The starting design is a 120-residue nanobody that sits against a luciferase family protein from Nonomuraea, covering a patch of strands and loops and the side of a neighboring helix.

Target sequence: MASPQSASLERRASSLGQAVRHLQSWPSLTLIPTAAGAVFTSDGHEIVRLTGRSTARLHLTGPVIERLENALNACTHLDPESERGWVAISVETPLDLELFLALVSVAIKANDR

Starting nanobody: QVQLVESGGGLVQAGGSLRLSCAASGSIFSISAMGWYRQAPGKQREVVATSIPEIANLYADSVKGRFTISRDNDKNTVDLQMNNLKPEDTADYYCRANVDVSPSTSRDYWGQGTQVTVSS

Backbone model:
Amino acid sequence: MASPQSASLERRASSLGQAVRHLQSWPSLTLIPTAAGAVFTSDGHEIVRLTGRSTARLHLTGPVIERLENALNACTHLDPESERGWVAISVETPLDLELFLALVSVAIKANDR
Amino acid sequence: QVQLVESGGGLVQAGGSLRLSCAASGSIFSISAMGWYRQAPGKQREVVATSIPEIANLYADSVKGRFTISRDNDKNTVDLQMNNLKPEDTADYYCRANVDVSPSTSRDYWGQGTQVTVSS
């Protein structure tokens, strides 16, 4: 049985950590371990890759990235990945968390058959 | 620049326990996903457990409830406690770190491996 965190220390959950806890409650997503960390999948499609404490990668798909180009270019927390159809997002603030959850919802729909 | 050093492997009887440790540089230890992988003779390398700091610890189905991944901040290690070991856990065990070098680029670092043999 794992011990609770120390009662004398208040610890803030990281913004990405909070986002992951939200996503785990979504019935369309499954979190599984991978070679690089972990991935959320929907119907076998990779949606969110997790490789570190504050940065996640989203499978928005090529068409979505093209359609949202102006909005994505305005966001300083999003970077194109070398892998086509993926974007990296830093999730460090509550505002980043809200943007991230919205984009995950978009990615799920974009990968729906 | 990133060096991963595994230790703790060896020979153990079925039902026994073993603890593996992977020492990593402090700068990547606190931010990067790190994990344990294994490769048995004649088989493909498979994920055993992964730890993403402040986010999640995840396990392969075959080891859930028996293995525990944890981080030791004093030693800068990612440890794998293996309990109730079975002969099918026999493998070379490798530590891995995935390190982001930019928002869009990452690099994989692997240790040299440590052998675990579980005798029946």

Numbering is sequential along each chain, not by an antibody scheme. The nanobody's CDR2 loop supplies much of the nonpolar contact: Ile55 lies against target Leu16 and Val20 on the helix, while Thr50, Ile52 and Leu58 cover the strands. Its Glu54 forms a salt bridge with target Arg53. CDR1 makes backbone hydrogen bonds to target Thr51 and Arg53, framework Tyr37 and CDR3's Arg96 hold the loop around target Ala35, and more of CDR3 reaches target Arg57 and Asp79.

All structures and binding effects here are computed predictions that only experiments could confirm. Each variant is compared with the parent sequence, the best design up to that point.

## Variant 1: A33I, L58V, P103R

Ala33 touches target Thr51 and shares a backbone hydrogen bond with it. Leu58 rests on target Leu31, Pro33 and Ala38, and Pro103 meets target Arg57 and Asp79. The variant ranks better, and all three replacements are kept.

Ile33 reaches target Gly37 as well as Thr51, Val58 adds target Ile32, and Arg103 has no steady partner in this model. Several hydrogen bonds to the target backbone disappear, so better nonpolar fit may outweigh them, though no replacement is tested alone.

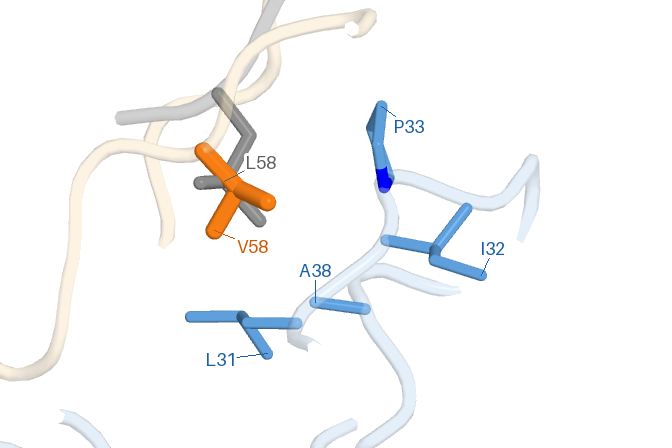
L58V, with the old side chain gray, the new one orange, and target Leu31, Ile32, Pro33 and Ala38 blue. Throughout, dashed lines are the polar contacts of just the one model drawn; only those that persist from model to model count as bonds in the text.

## Variant 2: I33A, P53K, V58L, D108E

Ile33 and Val58, both touching the target's strands, revert. Pro53, which leans on target Arg53, becomes lysine, and Asp108, which has no regular contact, becomes glutamate. This ranks far worse and is dropped.

The nanobody can no longer be placed reliably. Poorer packing and a positive charge near target Arg53 are both possible causes.

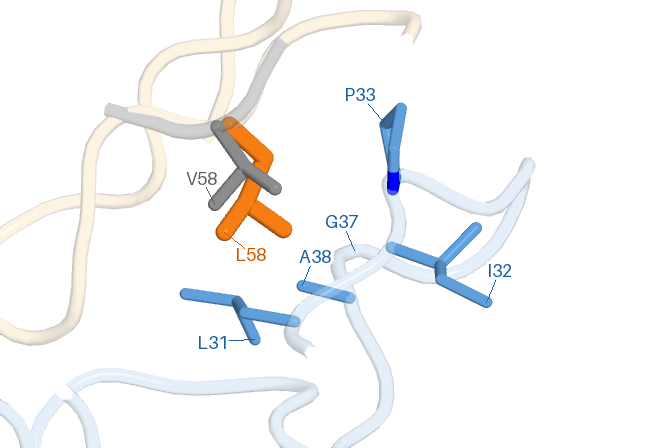
V58L laid onto the parent's pose, near target Leu31, Ile32, Pro33 and Ala38.

## Variant 3: I33H

Histidine replaces Ile33, which touches target Gly37 and Thr51. This single change is predicted to impair binding severely, so isoleucine stays.

His33 contacts target Ala36 and Gly37 but leaves Thr51. A flat, polar ring probably fits this spot less well than a branched hydrocarbon.

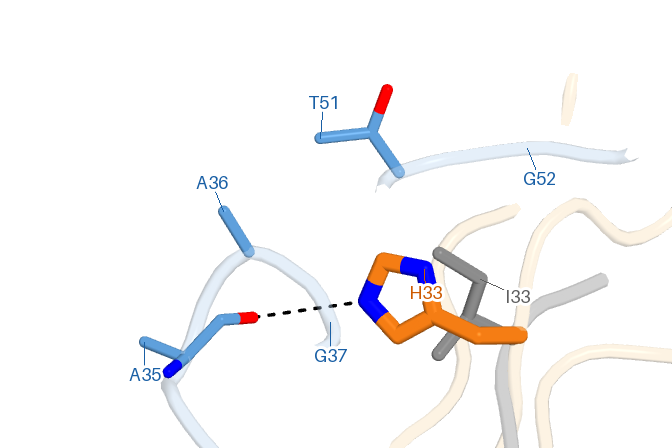
I33H beside target Ala36, Gly37 and Thr51.

## Variant 4: P53K, V58L

Pro53 sits against target Arg53, and Val58 against target Leu31, Ile32, Pro33 and Ala38. Replacing just these two ranks far worse, and the parent sequence stands.

Again no dependable pose emerges. This pair from variant 2 is damaging even with Ile33 present, perhaps because lysine repels target Arg53 or the loop loses proline's rigidity. Leu58 may also contribute.

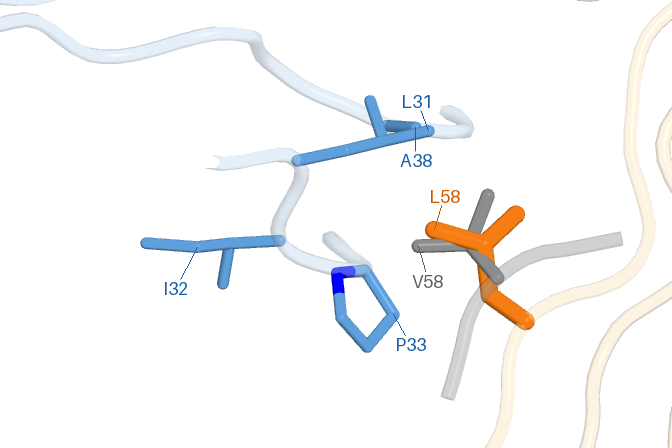
V58L with target Leu31, Ile32, Pro33 and Ala38.

## Variant 5: S30H, I31V, T50R, I55T

Ser30 has no lasting contact, Ile31 grazes target Arg53, Thr50 meets target Gly37, and Ile55 lies on target Leu16, Val20 and Arg53. The combination ranks far worse and is discarded.

With the complex too uncertain to read, the explanation rests on chemistry: arginine may crowd position 50, and threonine puts a hydroxyl against a largely nonpolar patch.

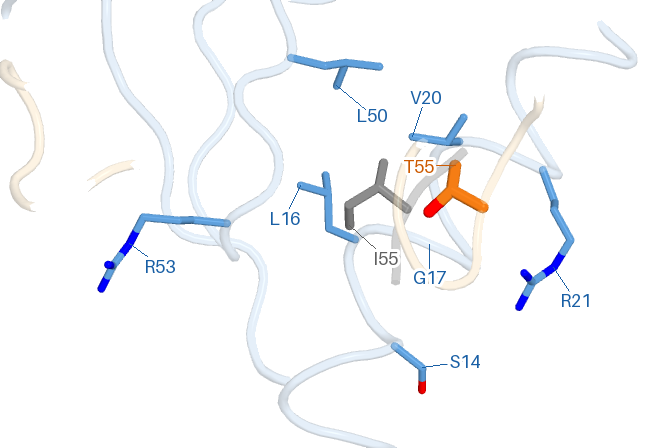
I55T facing target Leu16, Gly17, Val20 and Arg53.

## Variant 6: I55V

Ile55, against target Leu16, Val20 and Arg53, is shortened by one carbon. The replacement is predicted to improve binding and joins the parent sequence.

Val55 keeps those partners and adds target Gly17, while neighboring Glu54 gains a backbone hydrogen bond with target Ser14. A smaller side chain that is still branched and nonpolar seems to let the loop settle closer to the helix.

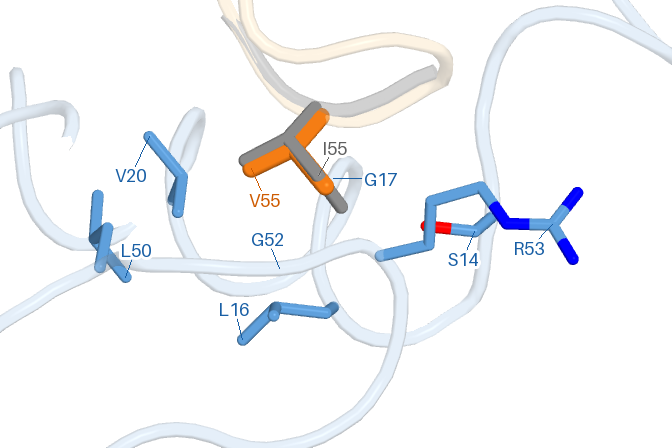
I55V among target Ser14, Leu16, Gly17, Val20 and Arg53.

## Variant 7: E54L, D100S

Glu54 pairs with target Arg53 and bonds through its backbone to target Ser14, whereas Asp100 now only brushes target Thr51. The variant ranks worse, and neither replacement is kept.

Leu54 preserves the backbone bonds but cannot form the salt bridge, and Ser100 finds no partner. The lost charge pair is the likelier cause.

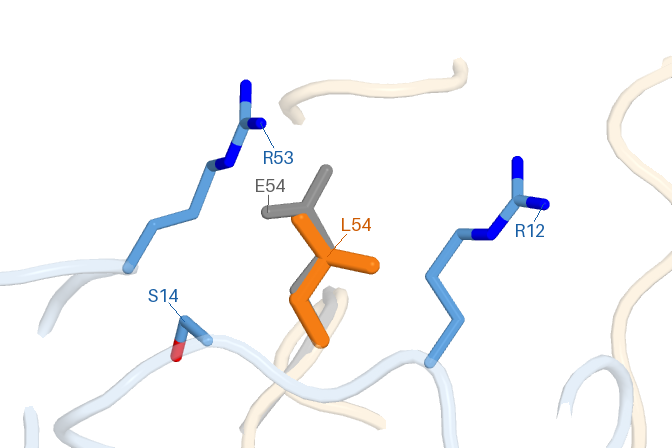
E54L with target Arg12, Ser14 and Arg53.

## Variant 8: Y59L, S104R

Tyr59 skims target Pro33, and Ser104 makes no consistent contact. Together the replacements rank better, so both carry forward.

Leu59 is just as peripheral and Arg104 has no steady partner, though Thr50 gains contact with target Pro33. These small differences do not clearly explain the gain.

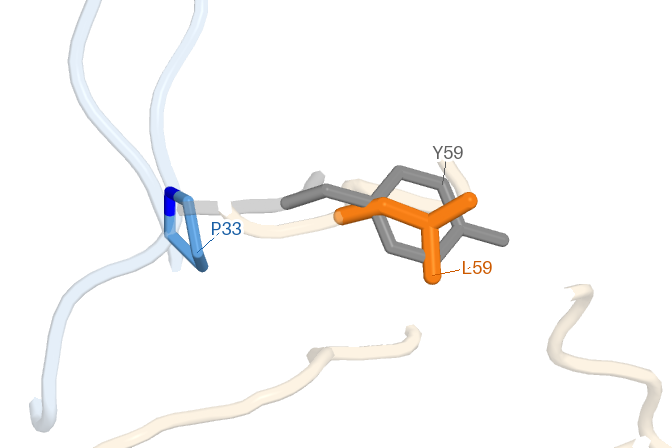
Y59L beside target Pro33.

## Variant 9: D100E

Asp100, in faint contact with target Thr51, grows by one carbon and keeps its charge. The ranking is essentially unchanged, and the parent sequence keeps aspartate.

Glu100 has no stable contact, while Arg96 settles against target Ala35. In this setting the length of the acid seems to matter little.

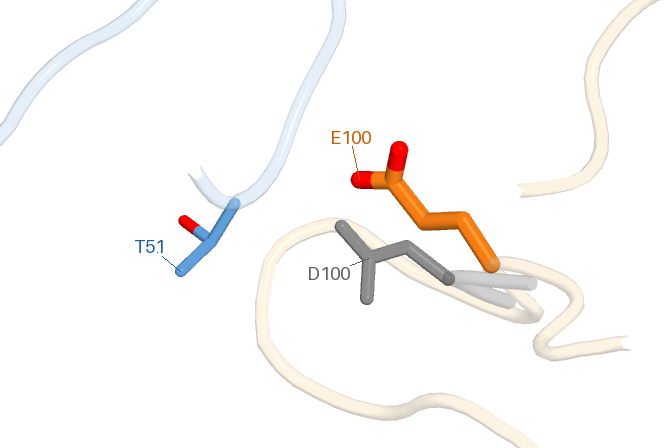
D100E near target Thr51.

## Variant 10: I33A, V55I, L59Y, R103P

Four positions revert to their starting residues. Ile33 touches target Gly37 and Thr51, Val55 sits on the helix, Leu59 grazes target Pro33, and Arg103 by now forms a salt bridge with target Asp79. The result ranks worse and is set aside.

Ala33 makes only light contacts, Ile55 misses target Gly17, and Glu54 loses its bond to the backbone of target Ser14. Pro103 recovers its original contacts at the cost of the salt bridge. These losses apparently outweigh gains such as Tyr37's renewed bond to target Ala35.

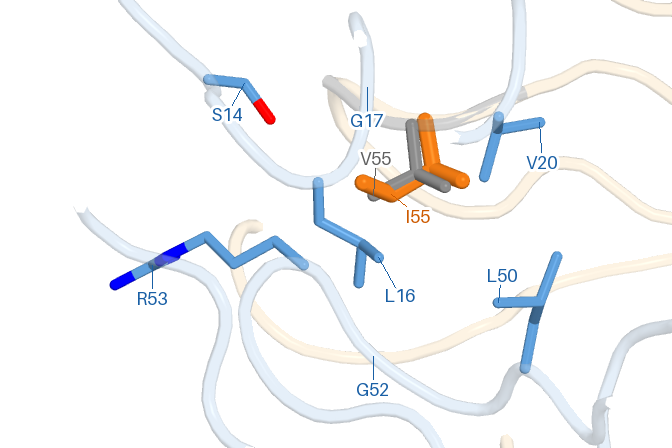
V55I with target Ser14, Leu16, Gly17 and Val20.

## Variant 11: V55A, R103H

Val55 contacts target Leu16, Gly17, Val20 and Arg53, while Arg103 pairs with target Asp79. Replacing both is predicted to impair binding sharply, so the parent sequence stays.

The nanobody shifts on the target. Ala55 retains only target Gly17 and Val20, and His103 merely brushes target Thr55 and Asp79. Alanine is probably too small for the helix patch, and the missing salt bridge may add to the cost.

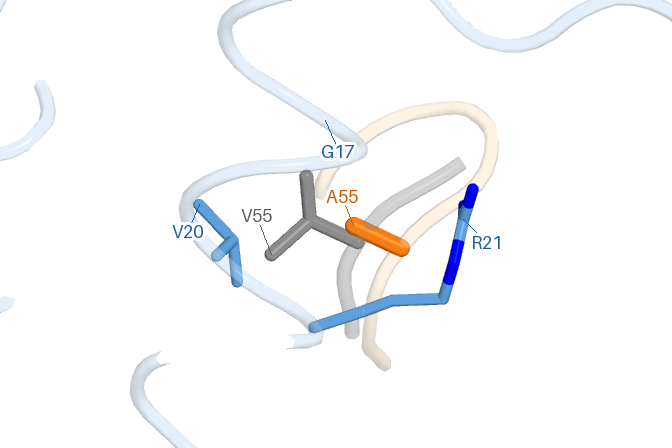
V55A, with the parent laid onto the new pose, near target Gly17, Val20 and Arg21.

## Variant 12: N57A, L59I

Asn57 has no regular target partner, and Leu59 lightly touches target Pro33. The variant ranks far worse and is not kept.

Ala57 and Ile59 are equally detached, but Ile33 loses target Gly37 and Val55 loses target Val20. The replaced residues' own contacts do not explain the drop. One or both may support the shape of CDR2.

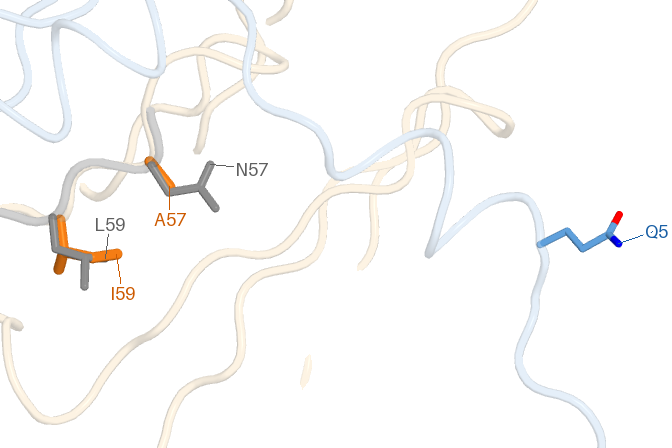
L59I and N57A, shown with target Gln5.

## Variant 13: T50I, I52V, A56V, D100E

Thr50 touches target Pro33 and hydrogen bonds to the backbone of target Gly37. Ile52 meets target Gly37 and Leu50, Ala56 just reaches target Val20, and Asp100 grazes target Thr51. This set ranks better, and all four replacements enter the parent sequence.

Ile50 gives up the hydrogen bond but still covers target Pro33 and Gly37, and Val52 keeps only target Leu50. Val56 spans target Val20 and Leu31, plausibly filling nonpolar space between helix and strand. Glu100 bonds to target Thr55, and Tyr37 regains target Ala35. Since D100E alone made no real difference, the gain probably comes from the other replacements or from the combination.

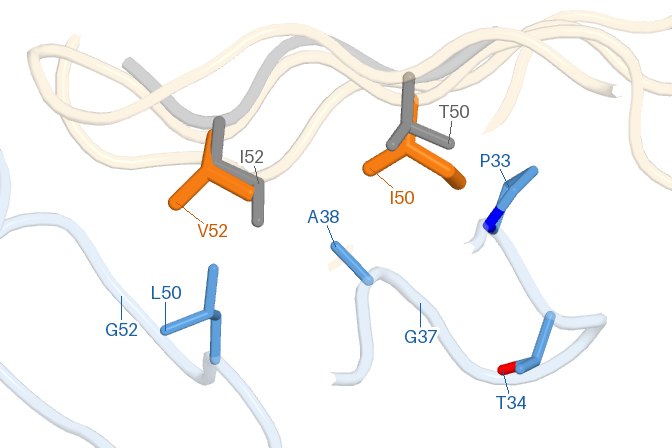
T50I and I52V against target Pro33, Gly37, Ala38 and Leu50.

## Variant 14: E54G, V55T, E100V, R104K

Glu54 pairs with target Arg53, Val55 rests on the helix, Glu100 bonds to target Thr55, and Arg104 skims target Arg57, Pro80 and Glu81. The variant ranks far worse and is dropped.

No trustworthy placement is found. Losing the salt bridge, loosening the loop with glycine and making position 55 polar could all contribute.

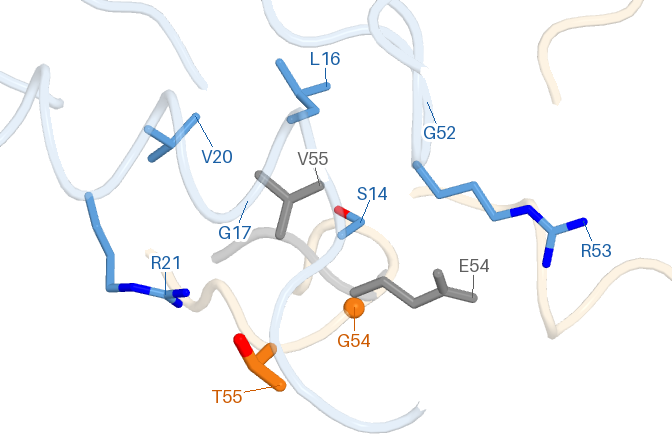
V55T and E54G laid onto the parent's pose, near target Ser14, Leu16, Val20 and Arg53.

## Variant 15: I33Y, E54W

Aromatic rings replace Ile33, which touches target Thr51, and Glu54, the charge partner of target Arg53. The pair is predicted to impair binding and is not adopted.

Tyr33 contacts target Ala36 and Gly37 and bonds to the Ala36 backbone but, like histidine earlier, leaves target Thr51. Trp54 lies against target Arg53 without a salt bridge, while Ile31 and Pro53 lose that arginine. The new contacts seem not to repay these losses.

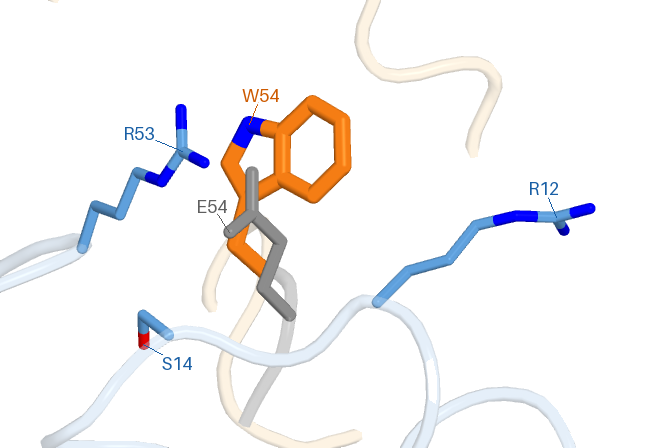
E54W beside target Arg12, Ser14 and Arg53.

## Variant 16: I50T, V58I, R103Q

Ile50 covers target Pro33 and Gly37, Val58 lines target Leu31 through Pro33, and Arg103 pairs with target Asp79. This variant ranks far worse, leaving the parent sequence in place.

Thr50 regains its bond to target Gly37 but loses target Pro33, Ile58 keeps valine's partners, and Gln103 has none. Val47, Val52 and Arg96 also lose contacts, despite some gains. The missing salt bridge and altered packing may share responsibility.

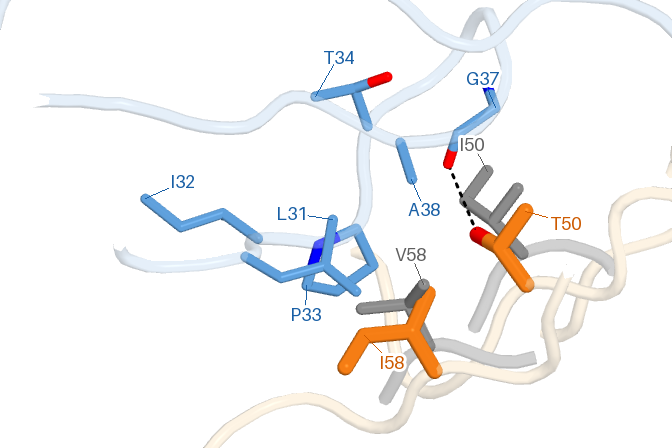
V58I and I50T with target Leu31, Ile32, Pro33 and Gly37.

## What this target wants

The best design is variant 13, which ranks far better than the start. It carries A33I, T50I, I52V, I55V, A56V, L58V, Y59L, D100E, P103R and S104R.

Final nanobody: QVQLVESGGGLVQAGGSLRLSCAASGSIFSISIMGWYRQAPGKQREVVAISVPEVVNVLADSVKGRFTISRDNDKNTVDLQMNNLKPEDTADYYCRANVEVSRRTSRDYWGQGTQVTVSS

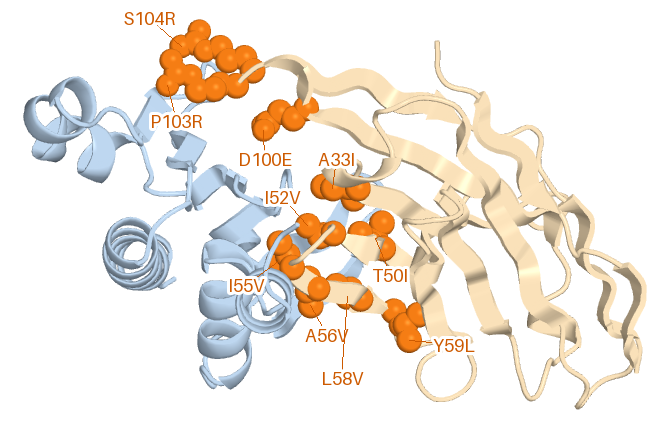
The final complex, with the target pale blue, the nanobody pale orange, and side chains that differ from the start as orange spheres.

The predictions favor compact, branched, nonpolar side chains across the target's helix and strands. The clearest evidence comes from single replacements: valine outranks isoleucine at position 55, against target Leu16, Gly17 and Val20, and isoleucine far outranks histidine at position 33, beside target Thr51. Ile50, Val52, Val56 and Val58 complete this surface, though their support comes only from combined changes.

Around that core, the models favor complementary charges, with Glu54 facing target Arg53 and Arg103 facing target Asp79. Tyr37 and Arg96 hydrogen bond to the backbone of the target's Ala35 loop, and Glu100 to target Thr55.

The predictions argue against rings at position 33, alanine or threonine at 55, anything larger than valine at 58, and giving up either salt bridge, although most of these were tested alongside other replacements. They also favor leaving Pro53, Asn57 and Leu59 alone, since even residues with little target contact may help hold the binding loop in shape.